# Fitting an antibody around a tyrosine on ribosomal protein eL22

A tyrosine sits in a loop of the diatom large ribosomal subunit protein eL22, and our starting antibody Fv leans on it with both VH and VL. Here we follow that design through a series of variants, comparing each with the parent sequence, meaning the best design up to that point. All structures and outcomes come from computation, and none has been measured in the lab.

Target: MVKGKKSIVKFVIDCTQPVDDKVLDVAQFEKYLHDRLKIGGKTGQLATSGVVLSRDRTKLTVASPAELGFSKRQLKYLSKRYLKKQQLKNYMRVVAASKNSYEMRYYAISGGDGDDEE

Starting Fv: VH: EVQLQQSGPELEKPGASVKISCKASGYTSSRSVMNWVKQSNGKSLEWIGNILIGNGSTSYNQKFKGRATLTVDKSSSTAYMQLKSLTSEDSAVYYCARRKSLFAPAEYWGQGTTLTVSS VL: DIQMTQSPASLSASVGETVTITCRASKNISFFVAWYQQKQGKSPQLLVYNANILGEGVPSRFSGSGSGTQFSLKINSLQPEDFGSYYCQHTAGTLLTFGGGTKLEIK

A model of the two together, with the target as the first chain:
Amino acid sequence: MVKGKKSIVKFVIDCTQPVDDKVLDVAQFEKYLHDRLKIGGKTGQLATSGVVLSRDRTKLTVASPAELGFSKRQLKYLSKRYLKKQQLKNYMRVVAASKNSYEMRYYAISGGDGDDEE
Amino acid sequence: EVQLQQSGPELEKPGASVKISCKASGYTSSRSVMNWVKQSNGKSLEWIGNILIGNGSTSYNQKFKGRATLTVDKSSSTAYMQLKSLTSEDSAVYYCARRKSLFAPAEYWGQGTTLTVSS
Amino acid sequence: DIQMTQSPASLSASVGETVTITCRASKNISFFVAWYQQKQGKSPQLLVYNANILGEGVPSRFSGSGSGTQFSLKINSLQPEDFGSYYCQHTAGTLLTFGGGTKLEIK
Repeated sequence: MVKGKKSIVKFVIDCTQPVDDKVLDVAQFEKYLHDRLKIGGKTGQLATSGVVLSRDRTKLTVASPAELGFSKRQLKYLSKRYLKKQQLKNYMRVVAASKNSYEMRYYAISGGDGDDEE
Repeated sequence: EVQLQQSGPELEKPGASVKISCKASGYTSSRSVMNWVKQSNGKSLEWIGNILIGNGSTSYNQKFKGRATLTVDKSSSTAYMQLKSLTSEDSAVYYCARRKSLFAPAEYWGQGTTLTVSS
Repeated sequence: DIQMTQSPASLSASVGETVTITCRASKNISFFVAWYQQKQGKSPQLLVYNANILGEGVPSRFSGSGSGTQFSLKINSLQPEDFGSYYCQHTAGTLLTFGGGTKLEIK
């Protein structure tokens, strides 16, 4: 990218598994994030901060100016809260899939010797 | 479409072990889960355990933990359930049933394997 | 562990009647309930999943409802092929349980 404060960082939440199983409504989750994501400690600031939340079928993307310092950690926090709200907390978790992405995964079937601890 | 073919009837003595196979034909994904279910007296269905096809992870009903062992051979698309220390109360029909994921229902069922345990 | 209490254990009805079978979970399981039909001598077959979604090829006279701890399967206008046994099941996660079953017999 050109040097400066114009570069864009993208963060992804992959909801494919629960959406394909019809246990999570990705449009409702997108709205939940839209209403609750904070910029500068305040909600409702996505558009004015140049932050775009979008959806591609079963994946949600947050595109943010790099200089804004958007918190990937906030995405995990809100995603876990959404799972709790939907009574899914006991059935699935939010895991880091890469540097800039999370994935919603079901808890593994027991039988591993603690290999699936977060 | 997935079809599940189970091994044939078993006759065993108390104290023995048995291993029942369940071969899947058709598409199988790494996210699929094979369930094993016991049906006693043609009435109650009792879940024995699950195995995740992709990595072999297992979960067991507490009643069967320590006696049942679930395995999968991915190269032959065959799942197995071994039950040891048999008693007459293990006489039942045993089903394999496939789920496409941990939260999906059992959409495909094997034909059942009758186990008779008698002295 | 989650107990699934299914009622009634048996039910007699005539062709054309409407019947309802219920299932109660010992704790909140959201909508993670499936219903199966088993005809004598056959394997169980899926009817309903996620409390209210019909399985492939299942006639629209079947319907499921409920959430939390209370669930129902309704069969409108019974047909001769509907007689048999019905089971609810908790379907979420690593521990699964079946209800005790309901045998639906012709009156």

Numbering runs sequentially along each chain rather than following an antibody scheme. Antibody residues carry a VH or VL label, and unlabelled residues belong to the target.

The tyrosine is Tyr91, initially contacted by VH Phe103, VL Phe32 and VL Ala92. The site also includes hydrophobic Val23 and Leu88, an acidic helical patch at Asp20 and Asp21, and a strand at Tyr106 that leads into a loop.

## VL Phe32Tyr

Here VL Phe32Tyr lowers predicted binding. In the parent, this CDR-L1 phenylalanine nestles against Val23, Leu88 and Tyr91, whereas the variant has no reliable binding pose. The added hydroxyl may be hard to accommodate among these largely nonpolar neighbours, and the parent stays.

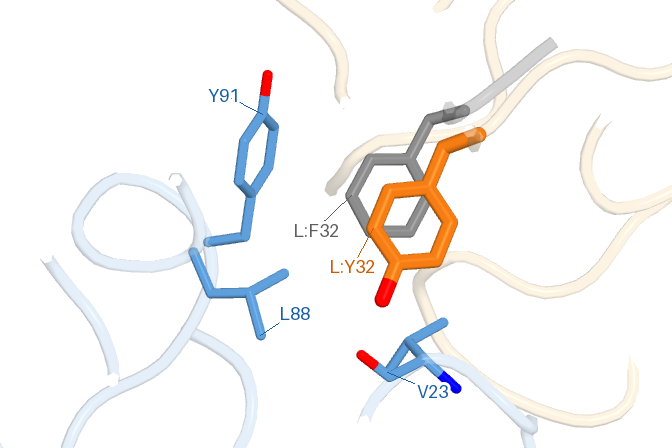
VL Phe32Tyr overlaid on the parent pose near Val23, Leu88 and Tyr91, with the old side chain gray, the new one orange and target residues blue. Here and below, any dashes link polar atoms that lie close in one sampled model; the text follows the consensus of the predictions, so the two can differ.

## VH Thr58Tyr and VL Ala92Val

Compared with the parent, VH Thr58Tyr with VL Ala92Val is predicted to be about equivalent. In CDR-H2, VH Thr58 makes a backbone hydrogen bond with Gly111, while the tyrosine only grazes Ile109, Gly111 and Gly112. In CDR-L3, valine rests on Tyr91 just as alanine does. The two effects could be small or could cancel, and neither mutation is kept.

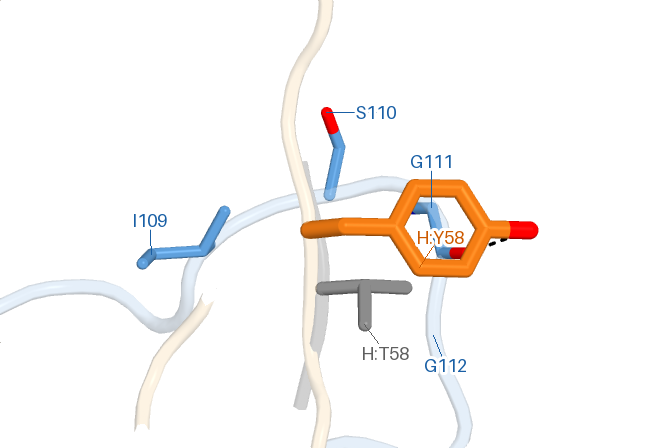
VH Thr58Tyr beside Ile109, Ser110, Gly111 and Gly112.

## VL Ala92Phe

The sequence containing VL Ala92Phe is predicted to bind more loosely. Alanine touches Tyr91 with just a methyl group; with phenylalanine, the model finds no convincing complex. A whole ring may be too much for this spot, so alanine remains.

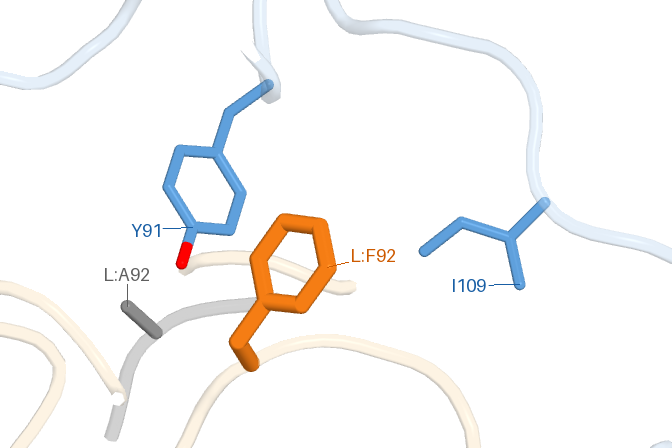
VL Ala92Phe with Tyr91 and Ile109.

## VL Ser30His

Grafting VL Ser30His onto the parent greatly improves its predicted grip. The CDR-L1 serine lies against Gln87. Histidine keeps that contact, reaches Tyr91 and hydrogen bonds to the backbone of Gln86.

Its ring offers both a flat packing face and polar nitrogens, which probably suits this meeting of polar and aromatic groups. The gain comes despite VH Arg31 losing its salt bridge with Asp21, and this variant becomes the parent.

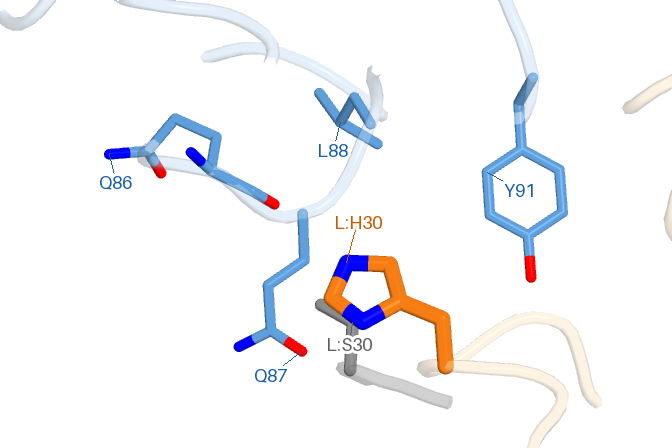
VL Ser30His among Gln86, Gln87, Leu88 and Tyr91.

## VL Ala92Ile

Here VL Ala92Ile sharply lowers predicted binding. The alanine's contact with Tyr91 gives way to a complex the model cannot place reliably. In this background, a bulkier branched side chain may be difficult to seat against the tyrosine. The parent is unchanged.

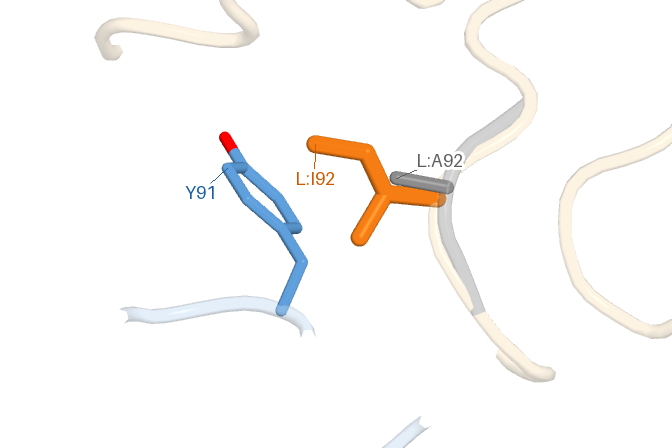
VL Ala92Ile overlaid on the parent pose next to Tyr91.

## VL Phe32Leu and VL Leu95Ile

Against the parent, VL Phe32Leu with VL Leu95Ile comes out far worse in the prediction, with no dependable pose. Leucine is hydrophobic but lacks the broad ring that spans Val23, Leu88 and Tyr91. VL Leu95, in CDR-L3, has no consistent target contact, though it could help shape its loop. Losing the ring is a plausible cause, but the effects cannot be separated, and both mutations are dropped.

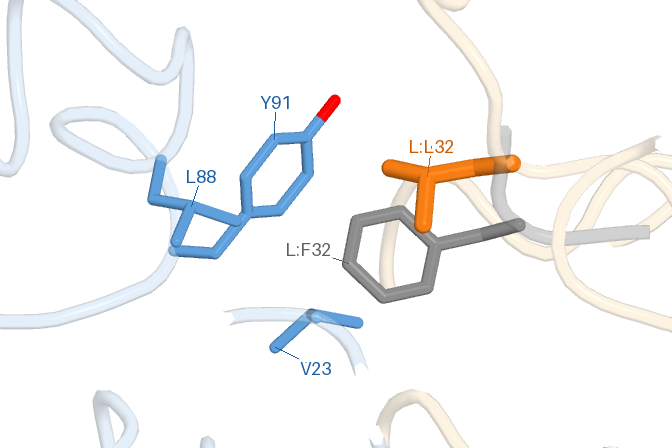
VL Phe32Leu with Val23, Leu88 and Tyr91.

## VL Phe31Tyr

The sequence containing VL Phe31Tyr is expected to bind much more loosely. The parent's CDR-L1 ring sits on Val23, and the variant has no well-defined pose. As at the neighbouring position, a hydroxyl may be unwelcome on a nonpolar surface. Phenylalanine stays.

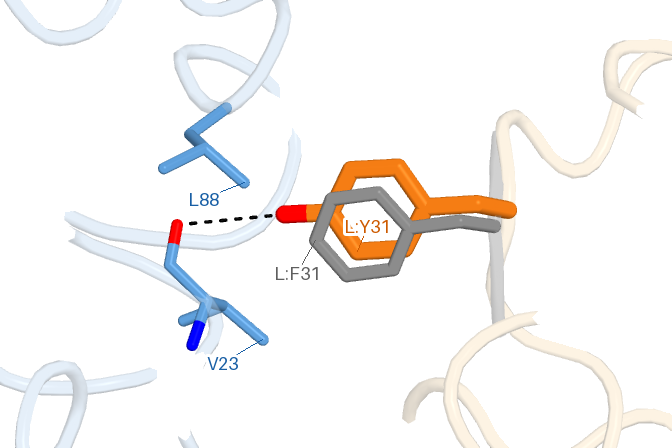
VL Phe31Tyr near Val23 and Leu88.

## VH Phe103Tyr and VL Ala92Ile

Adding VH Phe103Tyr and VL Ala92Ile to the parent improves its predicted grip. The CDR-H3 ring still packs against Tyr91 and Tyr106, and as tyrosine it also hydrogen bonds to the backbones of Tyr91 and Tyr107. VL Ile92 rests on Tyr91, while VL Asn28 and VL His30 gain backbone hydrogen bonds to that residue.

VL Ala92Ile alone fared badly on this same parent, so the tyrosine is what turns the result around, probably by anchoring its ring to the target's main chain. Whether isoleucine adds anything beside it is unresolved. Both mutations are carried forward.

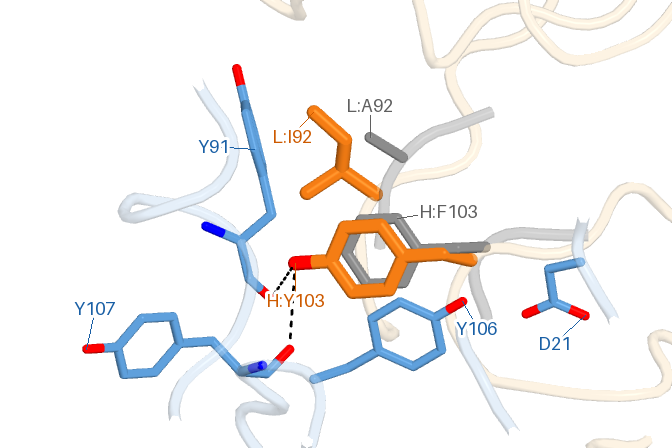
VH Phe103Tyr and VL Ala92Ile with Asp21, Tyr91, Tyr106 and Tyr107.

## VH Lys100Ile and VH Leu102Trp

Here VH Lys100Ile with VH Leu102Trp lowers predicted binding steeply, leaving no credible pose. In the parent's CDR-H3, the lysine hydrogen bonds to the Asp20 backbone and lies against Asp21, while the leucine contacts Tyr106 and Ala108. Isoleucine removes a positive charge beside an acidic patch, and tryptophan adds considerable bulk. Either could be responsible, and neither is kept.

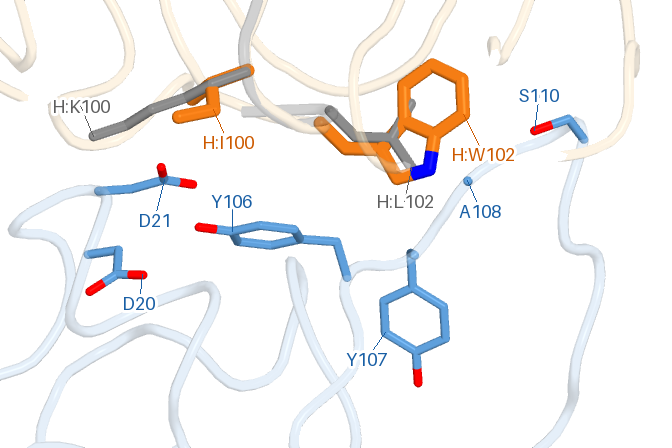
VH Lys100Ile and VH Leu102Trp overlaid on the parent pose near Asp20, Asp21, Tyr106 and Ala108.

## VH Arg31Gln and VL Ile92Leu

Relative to the parent, VH Arg31Gln with VL Ile92Leu is computed to be far worse. In this parent, the CDR-H1 arginine packs against Gln17 and forms a salt bridge with Glu103, which neutral glutamine cannot make. Leucine shifts the branch point of the side chain facing Tyr91. The variant has no reliable pose to help assign the loss, and the parent stands.

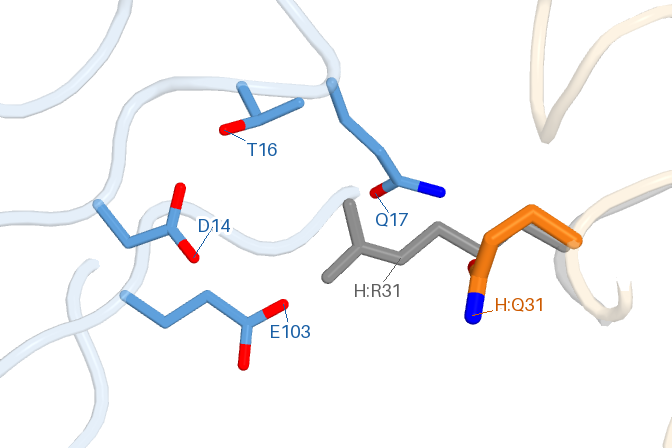
VH Arg31Gln overlaid on the parent pose near Asp14, Thr16, Gln17 and Glu103.

## VH Asn55Asp and VL Thr94Val

The sequence containing VH Asn55Asp and VL Thr94Val is predicted to bind more tightly. In CDR-L3, the threonine only brushes Ile109, but valine packs against Ala108 and makes a backbone-to-backbone hydrogen bond with it. Swapping a hydroxyl for a methyl may let the loops settle closer together.

VH position 55, in CDR-H2, has no lasting target contact before or after, although the new charge could act at a distance, so the credit remains shared. VL His30 loses its backbone hydrogen bond to Tyr91. The pair joins the parent sequence.

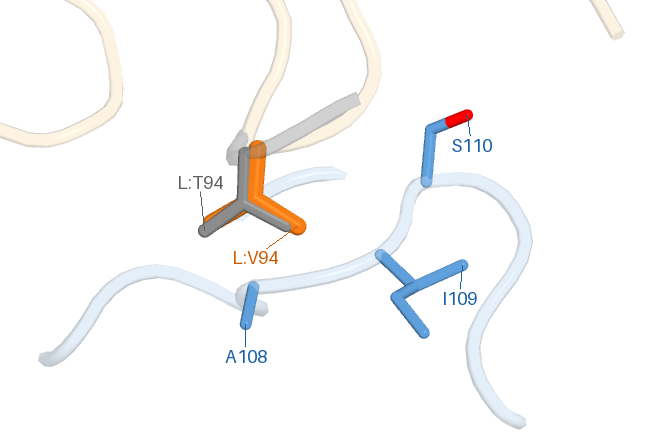
VL Thr94Val beside Ala108, Ile109 and Ser110.

## VL Ile53Leu and VL Gly93Arg

Grafting VL Ile53Leu and VL Gly93Arg onto the parent greatly loosens its predicted grip, and no convincing pose emerges. The CDR-L2 isoleucine normally lies against Lys22, while the CDR-L3 glycine skims Tyr107 and Ala108. Arginine could crowd that approach or restrict the loop's backbone, but the leucine may also contribute. Both are discarded.

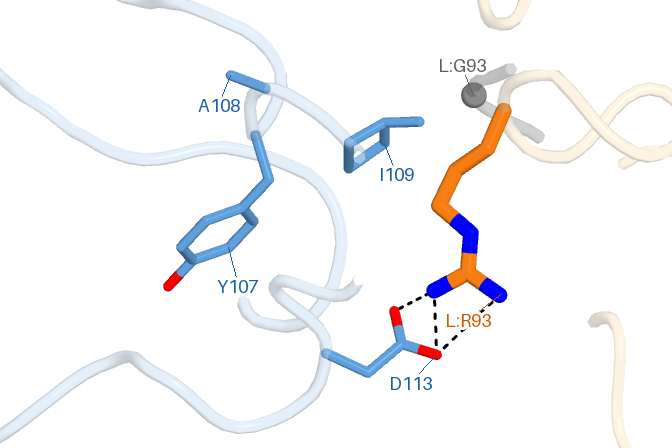
VL Gly93Arg with Tyr107, Ala108, Ile109 and Asp113.

## VH Tyr103Phe

Here VH Tyr103Phe strongly lowers predicted binding. The parent's tyrosine packs against Tyr91 and Tyr106 and hydrogen bonds to the Tyr107 backbone; with phenylalanine, the pose becomes uncertain. Only the hydroxyl is removed, which supports its role as an anchor in this background. Tyrosine is retained.

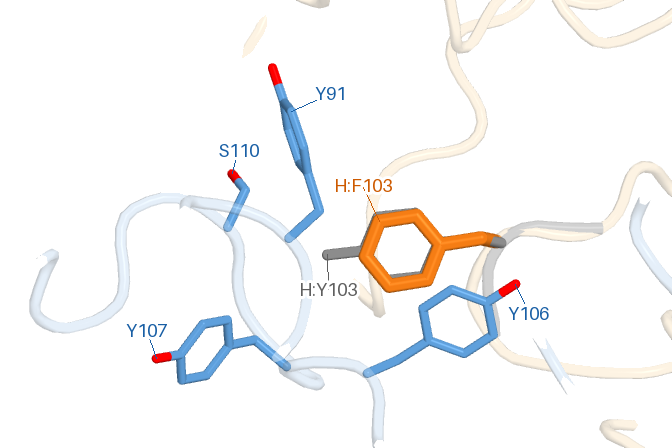
VH Tyr103Phe overlaid on the parent pose with Tyr91, Tyr106, Tyr107 and Ser110.

## VL Phe32Trp and VL Ile92Phe

Set against the parent, VL Phe32Trp with VL Ile92Phe is predicted to be far worse, with no dependable pose. VL Phe32 covers Val23, Leu88 and Tyr91, and VL Ile92 touches Tyr91 and Ser110. Enlarging both may overcrowd the space around Tyr91, though their separate effects are unknown. Neither is adopted.

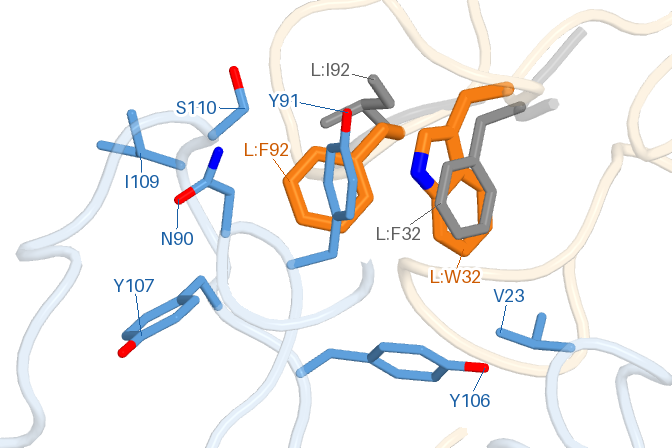
VL Phe32Trp and VL Ile92Phe overlaid on the parent pose around Val23, Tyr91, Tyr106 and Ser110.

## What this target wants

The best design carries VH Asn55Asp and VH Phe103Tyr together with VL Ser30His, VL Ala92Ile and VL Thr94Val. It is predicted to bind far better than the start, with a confidently modelled interface.

Best Fv: VH: EVQLQQSGPELEKPGASVKISCKASGYTSSRSVMNWVKQSNGKSLEWIGNILIGDGSTSYNQKFKGRATLTVDKSSSTAYMQLKSLTSEDSAVYYCARRKSLYAPAEYWGQGTTLTVSS VL: DIQMTQSPASLSASVGETVTITCRASKNIHFFVAWYQQKQGKSPQLLVYNANILGEGVPSRFSGSGSGTQFSLKINSLQPEDFGSYYCQHTIGVLLTFGGGTKLEIK

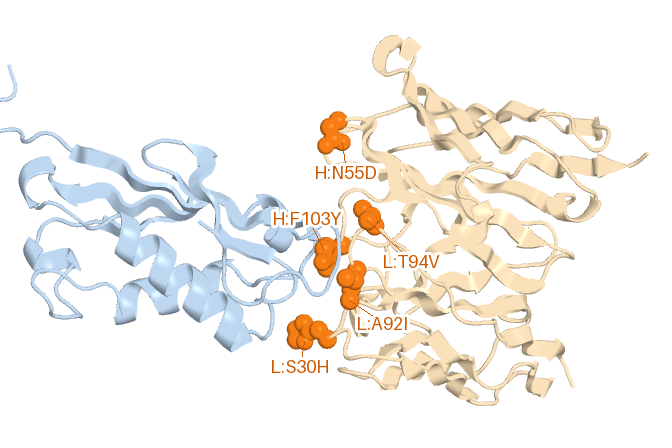
The whole final complex, with the target pale blue, the Fv pale orange and side chains that differ from the start shown as orange spheres.

The predictions favor surrounding Tyr91 with rings that suit their neighbours. Where the target's backbone offers a hydrogen bond, polar rings do best: histidine at VL 30 and tyrosine at VH 103. Against Val23, plain phenylalanines at VL 31 and VL 32 are preferred.

Along Tyr106 to Ser110, the favored design uses aliphatic side chains: VH Leu102, VL Val94 and VL Ile92, the last tolerated only alongside VH Tyr103. Around Asp20 and Asp21, it keeps VH Lys100, VH Ser101 and VL Asn50 as hydrogen-bonding partners.

The predictions argue against hydroxyls on the VL phenylalanines, removing the hydroxyl at VH 103 and placing phenylalanine at VL 92. More tentatively, since these mutations appear only in pairs, they disfavor resizing VL Phe32, adding bulk at VH 102 or VL 93, and removing the positive charges at VH 31 and VH 100.